# Fitting a nanobody to RsfS

The site on RsfS, a bacterial ribosomal silencing factor, posed a problem of mixed chemistry. Greasy and aromatic side chains lay beside acidic ones, so a binder had to cover hydrocarbon without stranding a carboxylate away from water or a partner. All the structures and binding effects here were computed, and none was measured.

The target sequence: MRPKNLSKHIIKILSEKKAEDILLIDVRRVLSPYISYFVIATATSETHSRALIDEIKQKLKKKGIKTSHIEGYLYGHWILMDYIDVVVHIFLPEERKYYGLEDLWGDMPTYRFS

The starting nanobody: DVQLVESGGGLVQPGGSLRLSCAASGFTFSNYVMGWFRQAPGKEREFIGAISSNGGSTYYAVSEKGRFTISRDNSKNTLYLQMNSLRPEDTAVYYCAALLVPYKPFNPNSYGYWGQGTLVTVSS

Predicted complex (target, then binder):
């Protein structure tokens, strides 16, 4: 599956499961061939962040797409989900503001979804 | 041949200031998020902060807010670290690095190009 289409599927799942402030960042100009896109979203609680990750993993597995790596799942404040060409970051609100990860990539093409 | 070369380290008294430089060559410096790390004797490598490719945004470790400033000059392929109000606890080897894998920017494993380091000693 092409990386942009994979990102769109992930964004749809996040939106349906009520993730907030969903952001797509096109990082291909700097990080190709390593990574094409970041998907960043906010969860309201640790339980919600883990539920978002579980739903993405389950639905993509049904499409034959395996998760390469998950980091931070148990703590649930900043979960990273690696699909090789697409990296998903799920933050709680305070951690998203504090770490400011999306600001580091502020000069890349960015698209917001609600 | 990618090279990152730190300079500007040395002996400084507590309360003093130092400006470290990192000269980059062998890659398109202006395309990369850059970071500063340090390693004190017997300790794990510690993240100091990172700066966006165009220099417009910076991110600092919580512990370093307010004393250290990261900047870059893309026309000179150079990264800088301004350190103020230095303390003996700041004694370490300081490294610059280029972010290749955009996982967590505080994680050294996200960085693929590293300098050899410059020693900063803060002592009376």
């Amino acid at each position: 599956m092409r990386p942009k289409n994979l990102s769109k599927h992930i964004i749809k799942i996040l939106s349906e499961k009520k993730a907030e402030d969903i952001l797509l960042i096109d990082v291909r100009r700097v990080l190709s061939p390593y990574i094409s896109y970041f998907v960043i979203a906010t969860a309201t609680s640790e339980t919600h962040s883990r539920a978002l990750i579980d739903e993405i993993k389950q639905k993509l597995k049904k499409k034959g797409i395996k998760t390469s790596h998950i980091e931070g799942y148990l703590y649930g404040h900043w979960i990273l989900m690696d699909y090789i060409d697409v990296v998903v970051h799920i933050f709680l609100p305070e951690e998203r503001k504090y770490y400011g990860l999306e600001d580091l990539w502020g000069d890349m093409p960015t698209y917001r979804f609600s | 041949d990618v090279q990152l070369v730190e300079s500007g380290g040395g002996l400084v008294q507590p309360g003093g200031s130092l400006r470290l430089s990192c000269a980059a060559s062998g890659f398109t410096f202006s395309n990369y998020v850059m970071g500063w790390f340090r390693q004190a004797p017997g300790k794990e490598r510690e993240f100091i902060g990172a700066i966006s490719s165009n220099g417009g945004s910076t991110y600092y470790a919580v512990s370093e807010k307010g004393r250290f400033t990261i900047s870059r000059d893309n026309s000179k392929n150079t990264l800088y670290l301004q350190m103020n109000s230095l303390r003996p606890e700041d004694t370490a080897v300081y490294y610059c690095a280029a972010l290749l894998v955009p996982y967590k920017p505080f994680n050294p494993n996200s960085y693929g190009y590293w300098g050899q380091g410059t020693l900063v000693t803060v002592s009376s």

Residues were numbered sequentially along each chain, without an antibody scheme. Each variant was made from, and compared with, the best design so far: the incumbent.

## The CDR2 and CDR3 loops around target Leu104

We began in CDR2, where the model said that swapping Ser52 to Thr weakened the interface. Serine had rested against target Leu104, and the variant could not be placed reliably. Perhaps there was no room for the extra methyl group.

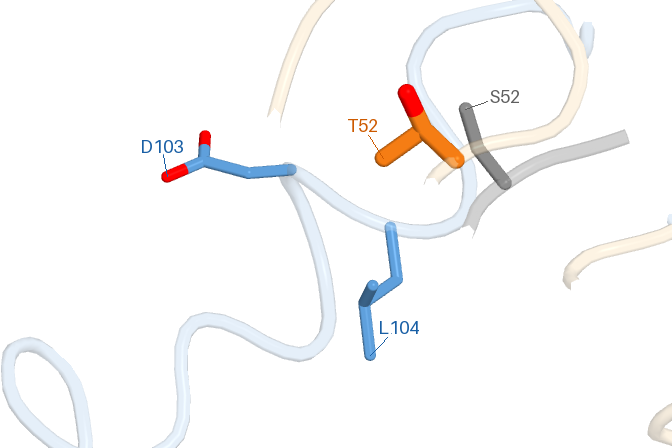
Binder Ser52 (gray) to Thr (orange), with target Asp103 and Leu104 in blue. Dashes in these pictures mark polar contacts in a single prediction; only those that persist from model to model count as bonds in the text.

The predicted affinity conferred by Pro105 to Leu, in CDR3, trailed that of the incumbent. Proline had nestled against target Leu101 and Leu104, while leucine yielded no dependable pose. Both are nonpolar, so the ring's shape or stiffness may have mattered.

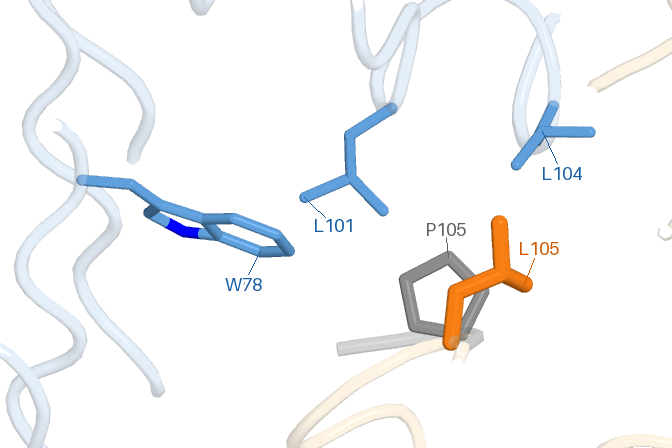
Binder Pro105 to Leu, beside target Trp78, Leu101 and Leu104.

## CDR3 along the target's strands

With Val101 to Leu and Asn107 to Arg in place in CDR3, predicted binding rose, and this variant became the incumbent. Position 101 had no persistent contact before or after. Asparagine had none either, but arginine formed a salt bridge with target Glu71, and binder Pro102 picked up target Val87. Pairing opposite charges was a plausible benefit, though neither swap was tested alone.

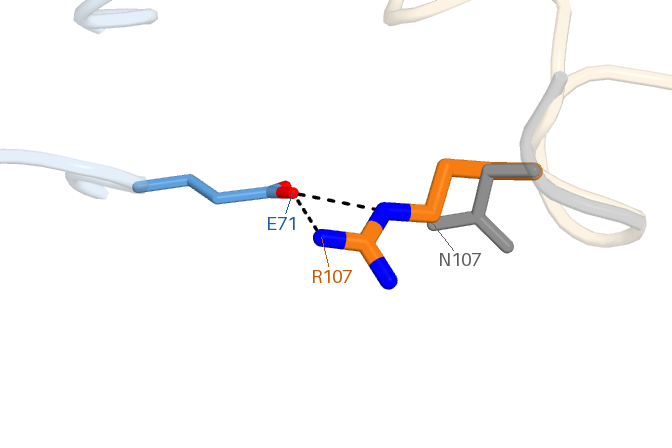
Binder Asn107 to Arg, with target Glu71.

With Tyr32 to Ala in CDR1 and Lys104 to Asp in CDR3, the binder was predicted to rank far below the incumbent. Tyrosine had touched target Val30. Lysine had lain along target Trp78 and Leu80, hydrogen-bonding to the Trp78 backbone and pairing with Glu71. No trustworthy pose emerged. Aspartate might have repelled that glutamate, but the lost tyrosine could have shared the blame.

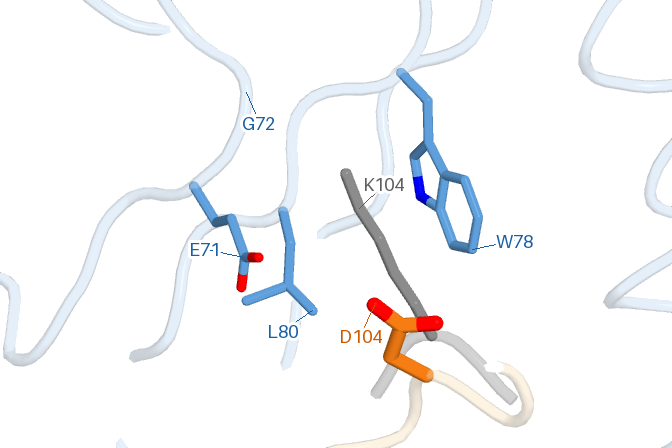
Binder Lys104 to Asp, near target Glu71, Trp78 and Leu80.

What happened to modelled binding with Pro102 to Ser was that it went down. This CDR3 proline had sat among target Ile35, Phe38 and Val87, and serine kept only Phe38. A small polar residue was presumably a poor substitute for a rigid ring in that greasy hollow.

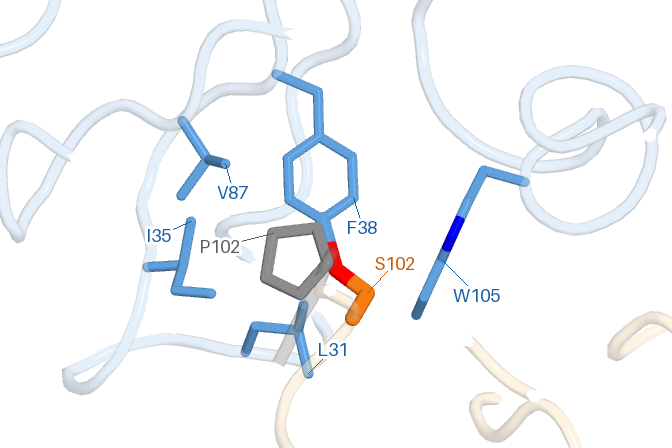
Binder Pro102 to Ser, among target Ile35, Phe38 and Val87.

When Lys104 to Trp was introduced into the incumbent, predicted binding declined steeply. The model could not settle on a pose. Tryptophan cannot reproduce lysine's salt bridge with target Glu71, and its bulk may have fitted badly where a slender chain had run past target Trp78 and Leu80.

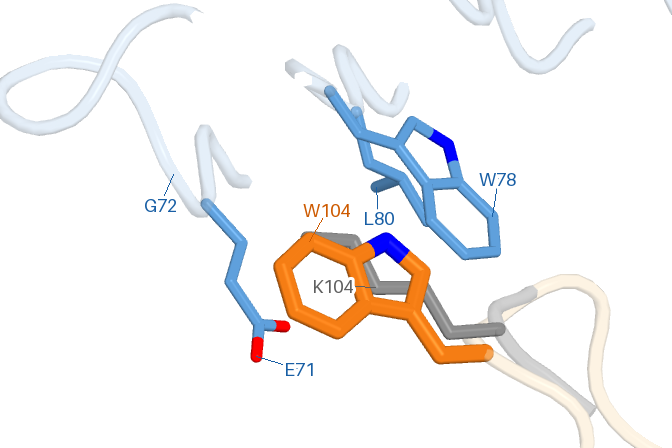
Binder Lys104 to Trp, with target Glu71, Trp78 and Leu80.

## CDR2 at target Asp107

The model said Asn54 to Ser greatly strengthened the interface, and the swap was carried forward. Serine kept the backbone and side-chain hydrogen bonds to target Asp107 while shedding asparagine's packing against it. Binder Ser53 gained a backbone hydrogen bond to that aspartate and binder Ala50 reached target Leu104, although framework Val62 left target Tyr98. The shorter side chain may have let the loop sit closer.

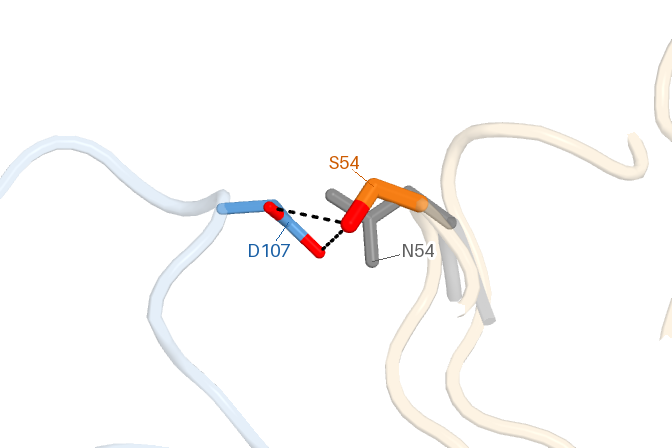
Binder Asn54 to Ser, at target Asp107.

Next door, the computed affinity conferred by Ser53 to His fell far short of the new incumbent's. Histidine leaned on target Trp105, Asp107 and Met108, and the backbone hydrogen bond survived, but serine's side-chain bond to Asp107 was gone. Extra packing, even with a new bond from binder Ser52 to that aspartate, apparently could not replace a well-placed hydroxyl.

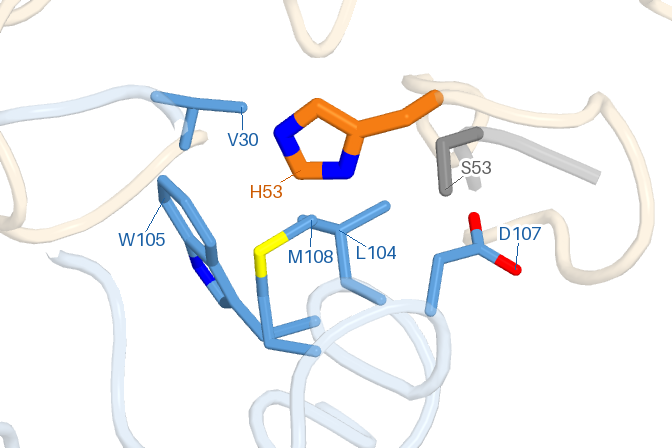
Binder Ser53 to His, with target Trp105, Asp107 and Met108.

## CDR1 and CDR3 across the nonpolar surface

With Tyr32 to Ala and Lys104 to Pro in place, predicted binding fell sharply. Alanine lost tyrosine's contact with target Val30 and its hydrogen bond to the target Leu31 backbone. Proline still touched target Trp78 but gave up the Glu71 salt bridge. Either swap could have driven the drop.

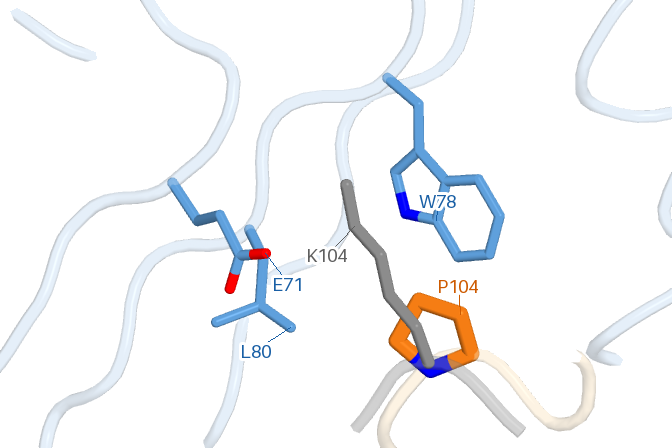
Binder Lys104 to Pro, near target Glu71, Trp78 and Leu80.

With Pro102 to Ala and Lys104 to Pro, the variant's expected binding ranked far below the incumbent's. Pro102 had contacted target Ile35, Phe38, Val87 and Trp105, its backbone hydrogen-bonding to target His89, while lysine had paired with target Glu71. No reliable pose showed what survived, and the swaps' effects could not be separated.

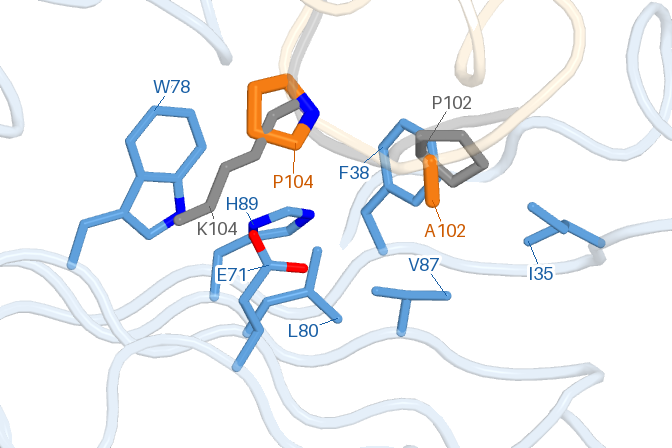
Binder Pro102 to Ala and Lys104 to Pro, with target Phe38, Glu71, Trp78 and His89.

As for Val33 to Ile, in CDR1, predicted binding stayed about where it was. Valine had touched target Leu104, and isoleucine also reached target Trp105. This nonpolar patch seemed to accept another carbon without rewarding it, and the incumbent kept its valine.

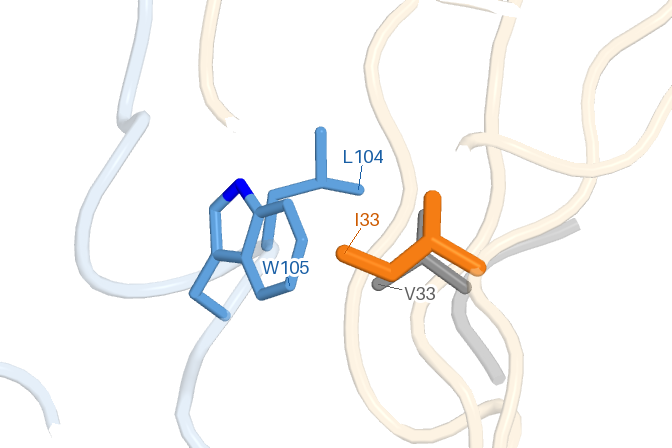
Binder Val33 to Ile, beside target Leu104 and Trp105.

When Pro102 to Leu was introduced, modelled binding declined severely. Yet leucine retained proline's partners and added target Val27 and Leu31, while binder Tyr103 traded target Val87 for His69. The contacts alone did not explain so large a loss; proline may have been holding the loop in shape.

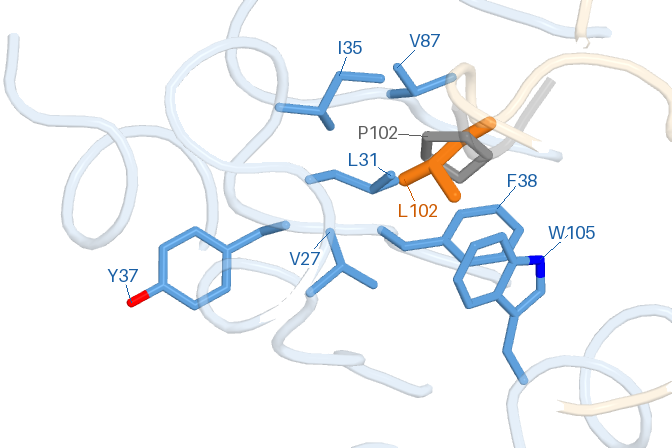
Binder Pro102 to Leu, among target Val27, Leu31, Ile35, Phe38 and Val87.

According to the model, Pro102 to Glu greatly weakened the interface. Glutamate hydrogen-bonded to target Trp105 but lost target Ile35 and Val87, and binder Tyr103 again slipped off Val87. Putting a charge in oily surroundings probably compounded the loss of the ring.

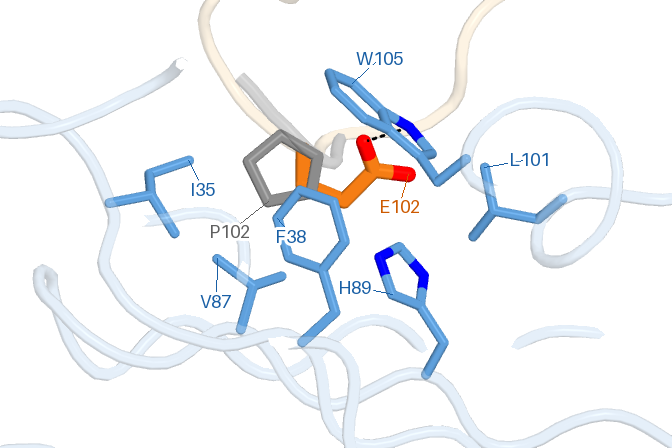
Binder Pro102 to Glu, with target Phe38, His89, Leu101 and Trp105.

The predicted affinity conferred by Lys104 to Trp together with Pro105 to Val trailed the incumbent's by a wide margin. Lysine had engaged target Glu71 and Trp78, and proline had met target Trp78, Leu101 and Leu104. The variant found no convincing placement. Since the tryptophan swap had already been very costly alone, valine's share remained unknown.

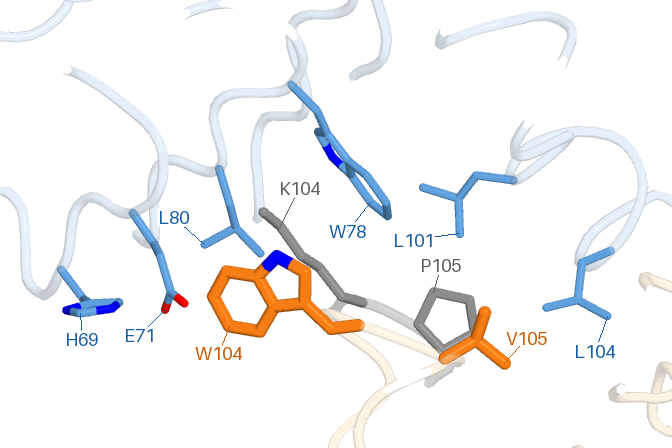
Binder Lys104 to Trp and Pro105 to Val, with target Glu71, Trp78, Leu101 and Leu104.

With Val33 to Lys in place, computed binding plunged. Valine had rested on target Leu104, and the variant's pose was uncertain. A patch that tolerated isoleucine probably offered a long, charged side chain nothing to compensate for leaving water.

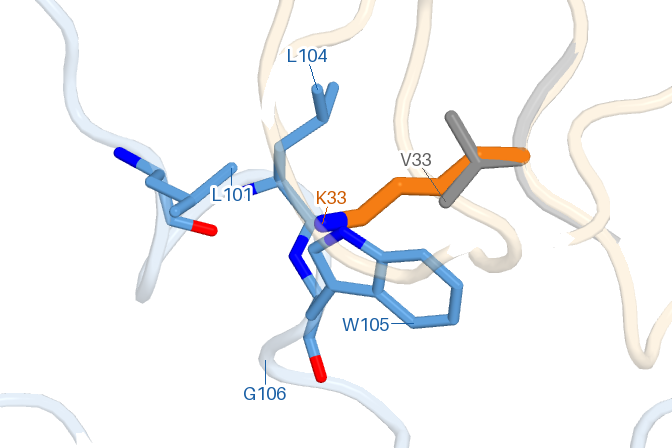
Binder Val33 to Lys, laid onto the earlier design's pose, near target Leu104 and Trp105.

## CDR2 at target Tyr99

With Tyr59 to Leu, the binder was predicted to rank above the incumbent, and it took over. Both side chains lay against target Tyr99. With leucine, binder Ser57 gained a hydrogen bond to the target Asp103 backbone, and binder Val62 regained target Tyr98. The smaller residue may have eased the fit, but those same gains had appeared in variants that did not improve, so they were an incomplete explanation.

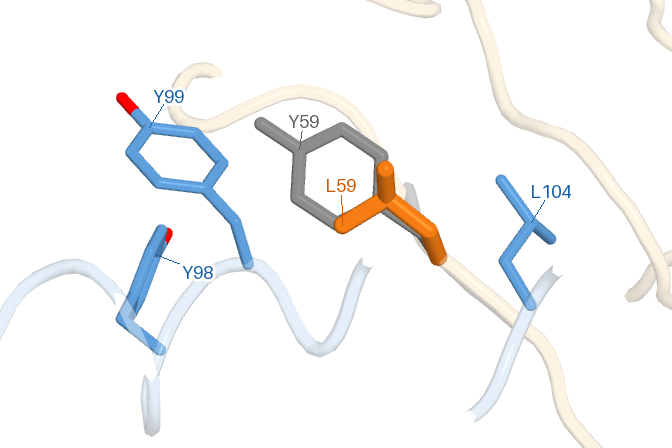
Binder Tyr59 to Leu, with target Tyr98, Tyr99 and Leu104.

## The whole interface

That variant was the best overall. It carried Asn54 to Ser, Tyr59 to Leu, Val101 to Leu and Asn107 to Arg, had a confidently modelled interface, and was predicted to bind far better than the start.

Its sequence: DVQLVESGGGLVQPGGSLRLSCAASGFTFSNYVMGWFRQAPGKEREFIGAISSSGGSTLYAVSEKGRFTISRDNSKNTLYLQMNSLRPEDTAVYYCAALLLPYKPFRPNSYGYWGQGTLVTVSS

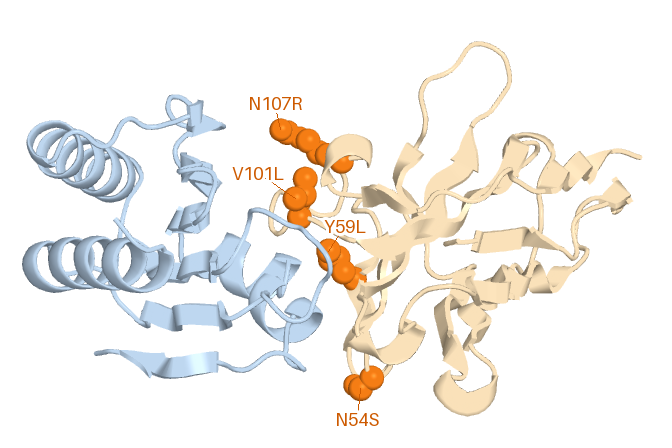
The final complex, with the target pale blue, the binder pale orange and the side chains changed from the start as orange spheres.

So what did this target want? In CDR3, the predictions favored compact, rigid prolines at 102 and 105 against nonpolar surfaces. Between them sat Tyr103, never varied, which hydrogen-bonded to target Asp82, and the slender Lys104 along target Trp78. Positive charge near target Glu71 appeared welcome, although in the final model Arg107 held that salt bridge and Lys104 did not. Binder Leu101, which had arrived with the arginine, ended up against target Tyr34 and Ile35.

In the other loops, the predictions favored serines at 52, 53 and 54, the latter pair hydrogen-bonding to target Asp107, along with leucine at 59 and valine or isoleucine at 33. They argued against enlarging those serines, replacing either proline or Lys104, and putting a charge at 33 or 102. Touching more of the target was no guarantee of better predicted binding.